# A minibinder against a histidine kinase from Nitrososphaerota

The target is a histidine kinase from Nitrososphaerota, possibly a single domain of it.

Target sequence: MTTAIVIDDVDTVDVFCEYLDLKNIQVLGRGHNGKSAVELYEKYRPDVVFLDLMMPEYDGFYGLENIRKVNPDSKVVIITADLRDDTAKRLSDLKPNRVFIKPYDIDKITQLLEKI

Starting binder: DDFDDDDEDPEEVIRDLREAREELRRVIREVRRRRANGEFMVQAVFVIRQLRIVVRKFIRGDHDDHFIRKLRRAIRTIRSYIRKLRRLLRRLRR

A model of the two together, with the target as the first chain:
């Protein structure tokens, strides 16, 4: 069974996790910022991290950077409402496994997970 | 065609987005009344909740130069779900 953590600061997390459950993906934890993302990654070592980029205080860049320090082979999927050119360059340099820009069709998540 | 995107009034586009979102909500409620739960309904609810985030960020002024293009993409996505759900409603009536 594929395992995941979900890191997002908004009320879409419950519906997103409902979708993952429908697809037999076990959500081991939920976080609210980049710092909790790192803590949950260290605790659970999930198969995939779903990480929102724009969160207050500790953002998704912080989370991605520090998760990759814990495990360079970590699978991190970025989900964001916004991706400006300067932000896109920074994100590209960190080499996330996939980036989804909101709004997106959530069935694309299933397609991604078939390849992990 | 690119010039049209740059010239559009953001307030007008956000108004169009809100109207499309309201229409999708009405269609979702009708589908729920006729048939409980399903993967497609979860997908449509997810779209609605994502758009609240985008609209909230616009209201707070957290937007960039590509914002109009994102709003247009969002409107097209909403309209796609409206069409799919209306097709479902037609089948449920039978």
């Amino acid at each position: 069974m594929t395992t995941a953590i979900v890191i997002d600061d908004v009320d879409t997390v419950d519906v997103f996790c409902e979708y993952l459950d429908l697809k037999n993906i076990q959500v081991l934890g939920r976080g609210h910022n980049g710092k909790s993302a790192v803590e949950l990654y260290e605790k659970y070592r999930p198969d995939v991290v779903f990480l929102d980029l724009m969160m207050p205080e500790y953002d998704g860049f912080y989370g991605l950077e520090n998760i990759r320090k814990v495990n360079p082979d970590s699978k991190v999927v970025i989900i964001t409402a916004d991706l400006r050119d300067d932000t896109a360059k920074r994100l590209s340099d960190l080499k996330p496994n996939r980036v989804f820009i909101k709004p997106y069709d959530i069935d694309k998540i299933t397609q991604l997970l078939e390849k992990i | 065609d690119d010039f049209d995107d740059d010239d559009e009034d953001p307030e007008e586009v956000i108004r169009d987005l809100r109207e499309a979102r309201e229409e999708l909500r009405r269609v979702i409620r009708e589908v729920r009344r006729r048939r409980a739960n399903g993967e497609f309904m979860v997908q449509a609810v997810f779209v609605i909740r994502q758009l609240r985030i985008v609209v909230r960020k616009f209201i707070r002024g957290d937007h960039d130069d590509h914002f109009i293009r994102k709003l247009r993409r969002a409107i097209r996505t909403i309209r796609s779900y409206i069409r799919k759900l209306r097709r479902l409603l037609r089948r449920l009536r039978r």

All structures and binding effects described here are computed predictions, not measurements.

## The binder's second helix and its neighbor

The first variant carries L51→D in the binder's second helix. The starting design has no reliable placement on the target, so L51 has no known partners. Following the mutation, the complex is predicted to be less stable. The variant also lacks a clear placement, and contacts cannot explain the loss.

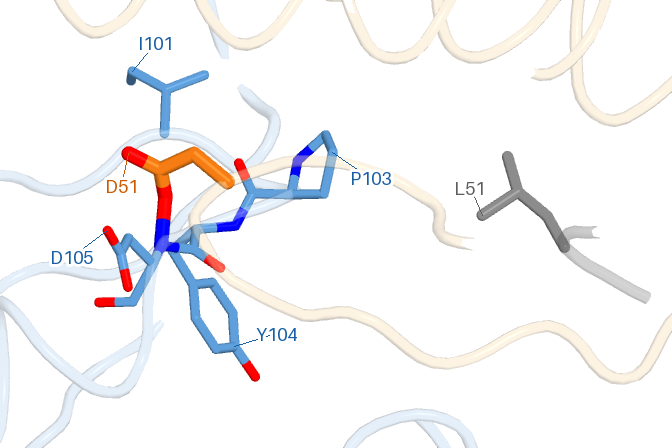
L51→D near target I101, P103, Y104 and D105, with the old binder laid onto the new pose, the old side chain gray, the new one orange and target residues blue. In every panel, a dashed line is a polar contact in that particular model; the description keeps to bonds found in a majority of the models.

R49→V, also made in the starting design, replaces an arginine whose partners are likewise undefined. The predicted verdict is a loss. The binding mode remains unresolved, and the starting design stays.

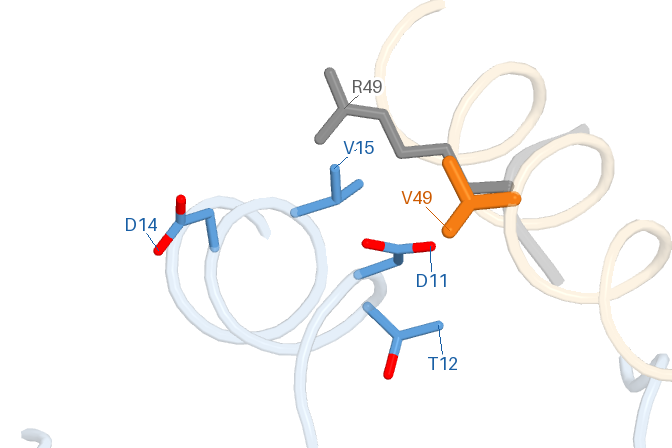
R49→V with target D11, T12, D14 and V15.

Q43→K/I78→L changes the second and third helices together, again with no established contacts. The pair is predicted to help binding and becomes the best design so far. A defined complex emerges, in which K43 lies against target Y19 and I106 and forms a salt bridge with D107, while L78 makes no lasting contact. Lysine suits this spot, offering a hydrocarbon stem and a positive tip, but neither mutation is tested alone, so the credit belongs to the pair.

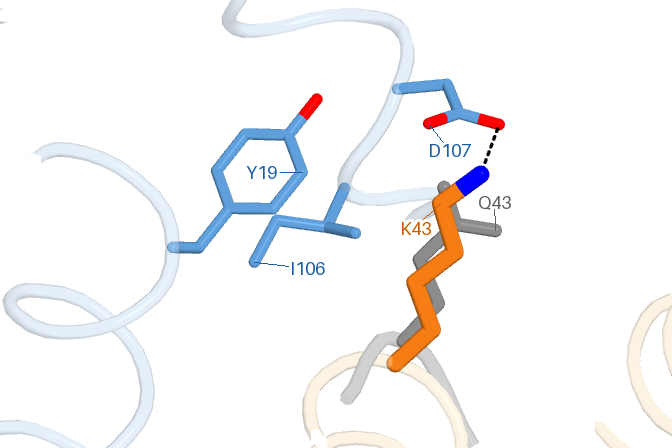
Q43→K with target Y19, I106 and D107.

## Around target V10 and D11

R56→E reverses the charge of a second-helix residue that has no consistent contact with the target. The modelled complex is about equally stable. Glutamate finds no partner either, which probably explains the indifference.

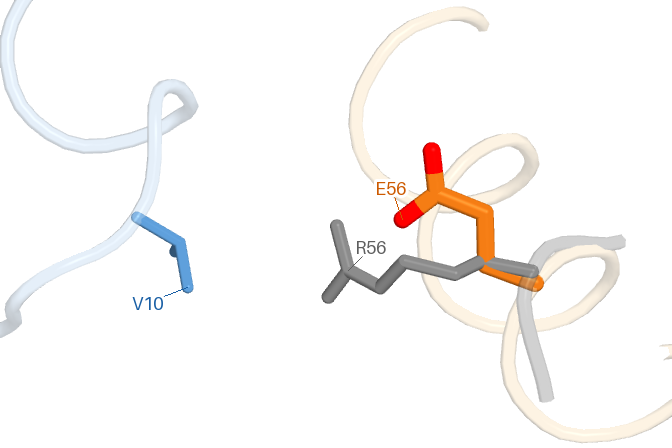
R56→E with target V10.

R56→W puts a large aromatic ring in place of the same unengaged arginine. The computed verdict is neutral. Tryptophan makes no steady contact, while elsewhere binder I53 gains contact with target A81 and binder R49 loses contact with T12.

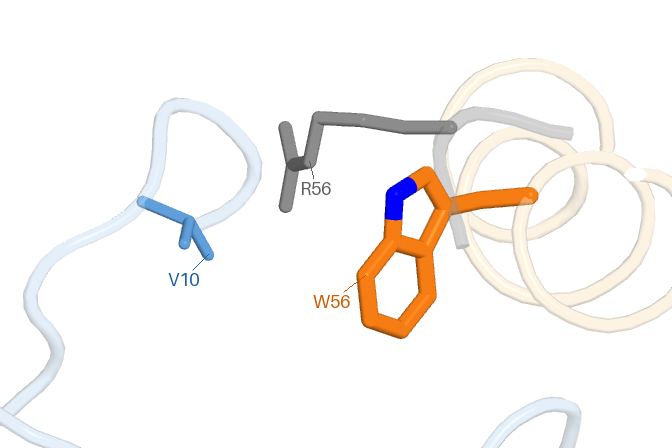
R56→W with target V10.

R56→D tries a short acid at this position. It is predicted neither to help nor to hurt appreciably. Aspartate also stays unpaired, and binder R49 loses its salt bridge to target D14. Position 56 appears tolerant at this stage, and the arginine is kept.

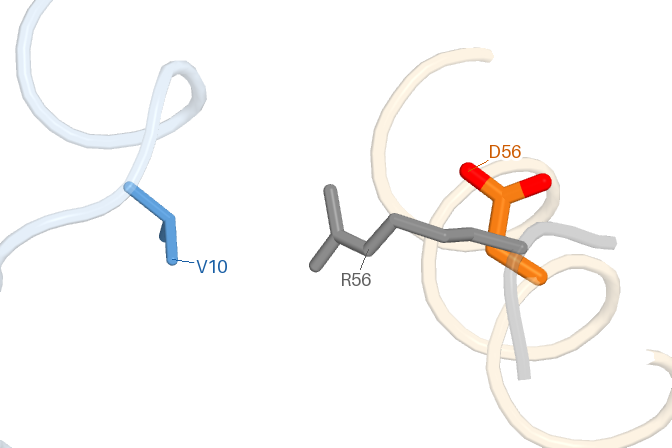
R56→D with target V10.

R49→D replaces an arginine that, in the best design so far, hydrogen-bonds to the backbone of target D11, rests on T12 and V15, and pairs with D14. The complex is expected to be less stable. The variant has no dependable placement. Aspartate would bring negative charge to an acidic patch, and, like the valine tried earlier, it lacks arginine's reach and hydrogen-bond donors. R49 stays.

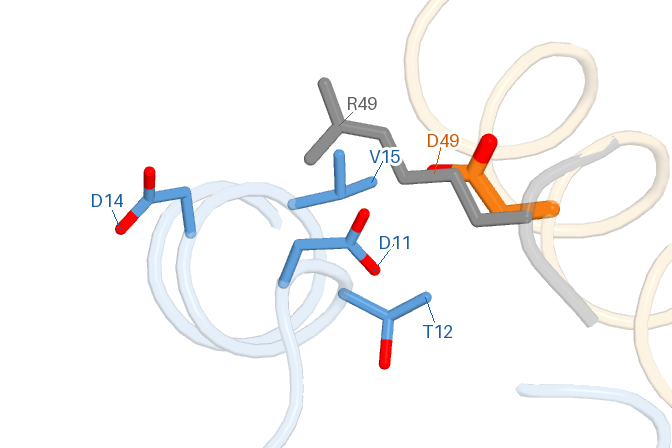
R49→D with target D11, T12, D14 and V15.

## From target K23 to the K102–Y104 loop

E39→R changes a second-helix glutamate that forms a salt bridge with target K23 but also lies near the like-charged D107. The predicted verdict is a loss. No clear binding mode survives, suggesting that the pairing with K23 matters more than relieving repulsion from D107.

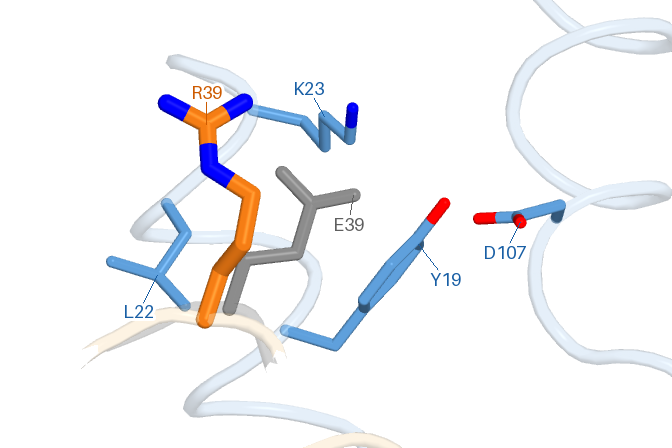
E39→R with target Y19, L22, K23 and D107.

I53→E, farther along the helix, replaces an isoleucine that touches target V10. Predicted binding is about unchanged. E53 forms a salt bridge with target K102 instead, so one interaction may simply offset the other. The mutation is not carried forward.

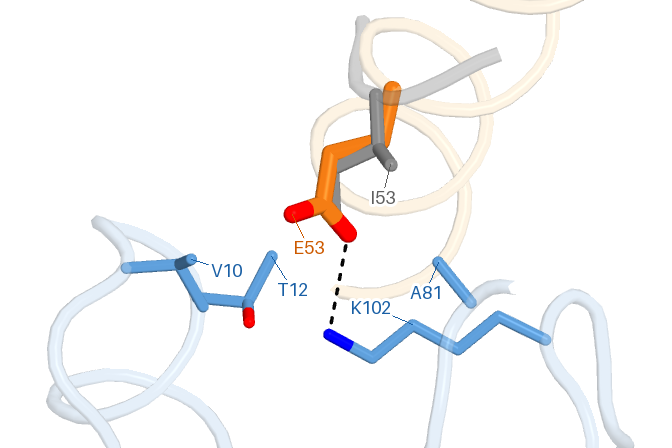
I53→E with target V10, T12, A81 and K102.

F46→E replaces a second-helix ring nestled among target T12, V15, F16, Y104 and I106. The modelled complex is far less stable. The binder no longer settles in a defined position. This pocket is largely nonpolar, so glutamate probably both forfeits the ring's packing and resists being buried away from water.

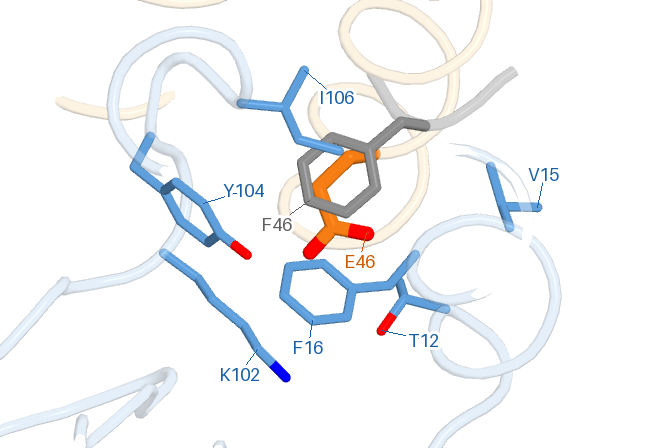
F46→E with target T12, V15, F16, K102, Y104 and I106, the variant laid onto the earlier design's pose.

Q50→W, one helical turn along, changes a glutamine that lies against target P103 and Y104 and hydrogen-bonds to the Y104 backbone. The computed verdict is a large loss. The placement again becomes uncertain. Tryptophan probably cannot reproduce the amide's hydrogen bond and may be too bulky so close to the loop.

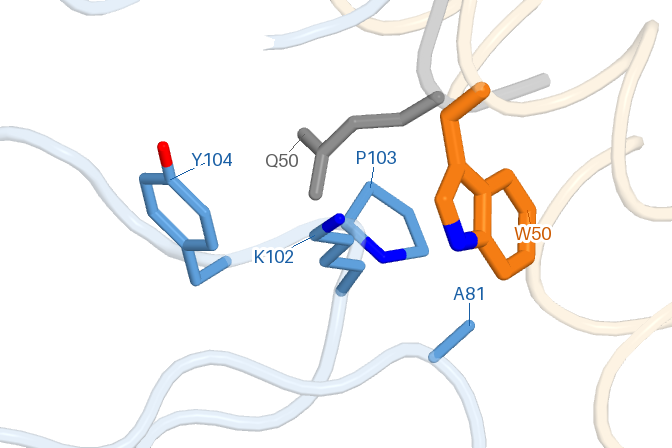
Q50→W with target A81, K102, P103 and Y104.

E39→D shortens the partner of target K23 by one methylene group while keeping its charge. It is predicted to hurt binding. The variant cannot be placed reliably. Since arginine also fares worse here, the position seems to need both the negative charge and the length of glutamate.

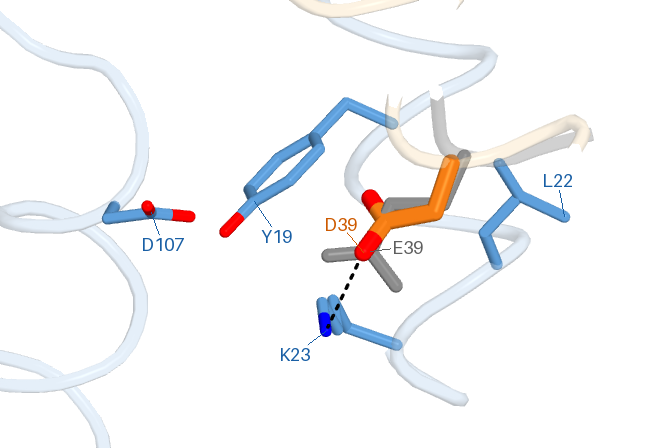
E39→D with target Y19, L22, K23 and D107.

E39→R/F46→L alters both the partner of K23 and the ring in the nonpolar pocket. The complex is predicted to be less stable. No well-defined arrangement remains. E39→R is unfavorable by itself, so this variant cannot show whether leucine would serve at position 46. The Q43→K/I78→L design remains the best so far.

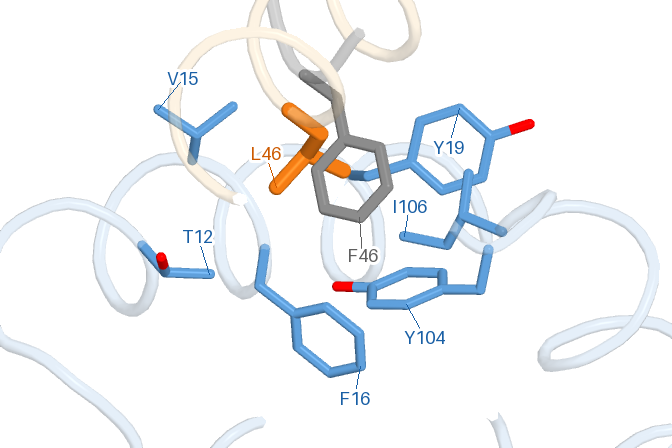
F46→L with target T12, V15, F16, Y19, Y104 and I106.

## The binder's third helix

K70→Q removes the charge from a lysine that forms a salt bridge with target D82. The predicted verdict is a large gain, and this becomes the best design so far. Q70 has no persistent target contact, but salt bridges appear elsewhere, joining binder R56 to target D11 and binder K84 to target D107. Releasing D82 may let the binder settle into a better position, so a salt bridge is not always worth keeping.

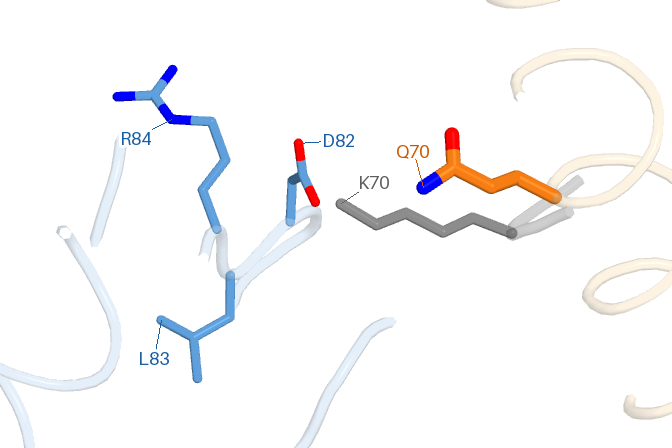
K70→Q with target D82, L83 and R84.

R91→E reverses a charge near the binder's C terminus, where the arginine has no regular target partner. It is predicted to neither help nor hurt much. E91 is also out of contact, although binder K57 gains a hydrogen bond to the backbone of target A81. R91 is retained.

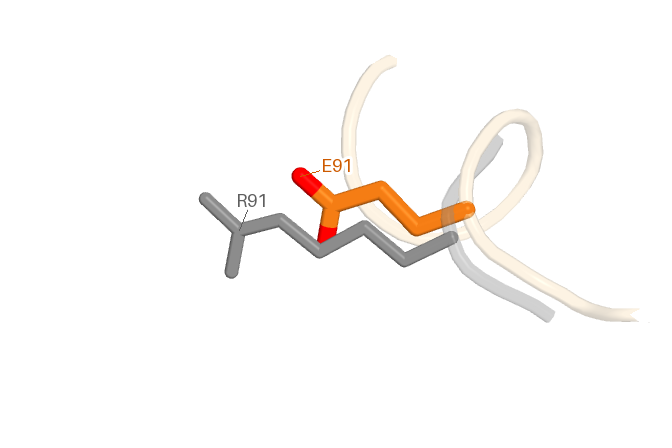
R91→E, with no target residue close enough to be drawn.

Y81→L replaces a binder tyrosine that leans on target D105. Following the mutation, the complex is predicted to be far more stable, and the change is kept. L81 contacts both Y104 and D105, suggesting that the smaller side chain fits the loop more closely. The hydrogen bond from binder K57 to target A81 appears here too, but it also accompanies the neutral R91→E and is unlikely to explain the gain alone.

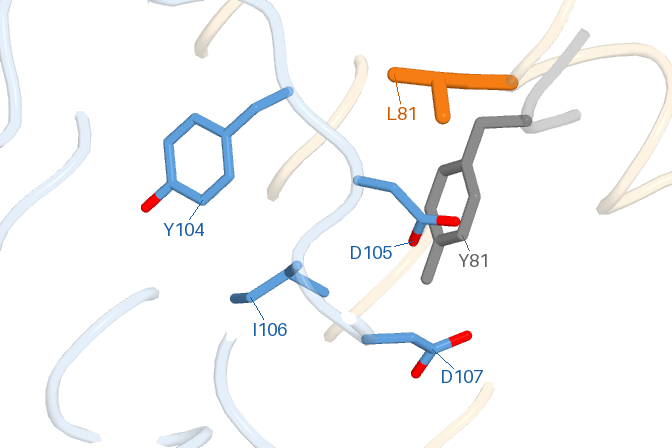
Y81→L with target Y104, D105, I106 and D107.

## What the target asks of a binder

The best design overall carries Q43→K/K70→Q/I78→L/Y81→L. It is predicted to bind far better than the start, with a confidently modelled interface.

Final binder: DDFDDDDEDPEEVIRDLREAREELRRVIREVRRRRANGEFMVKAVFVIRQLRIVVRKFIRGDHDDHFIRQLRRAIRTLRSLIRKLRRLLRRLRR

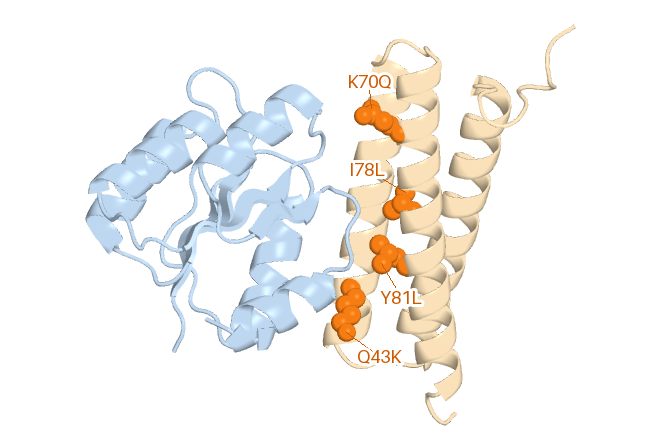
The final complex, with the target pale blue, the binder pale orange and side chains that differ from the start as orange spheres.

The predictions favor a nonpolar center on the binder's second helix. F46 fills the pocket formed by target T12, V15, F16, Y104 and I106. Beside it, binder V42 rests on E18, Y19 and L22, and V45 on V15, although neither valine is varied.

Around this center, they favor long polar side chains matched to their partners: glutamate at 39 for target K23, arginine at 49 for D14 and the D11 backbone, and glutamine at 50 for the Y104 backbone. Binder K43, R56, K57 and K84 add contacts with target D107, D11, the A81 backbone and D105/D107, respectively, though their individual worth is not established.

Against the target's P103–D105 loop, compact side chains appear to suit. Binder V54, A74, T77 and L78 gather around P103, and leucine is preferred to tyrosine at 81. At binder position 70, neutral glutamine is preferred to lysine, while 53 and 91 tolerate glutamate.

The predictions argue against an acid at binder position 46 or 51, a short side chain at 49, a bulky ring at 50, and shortening or reversing the charge of E39.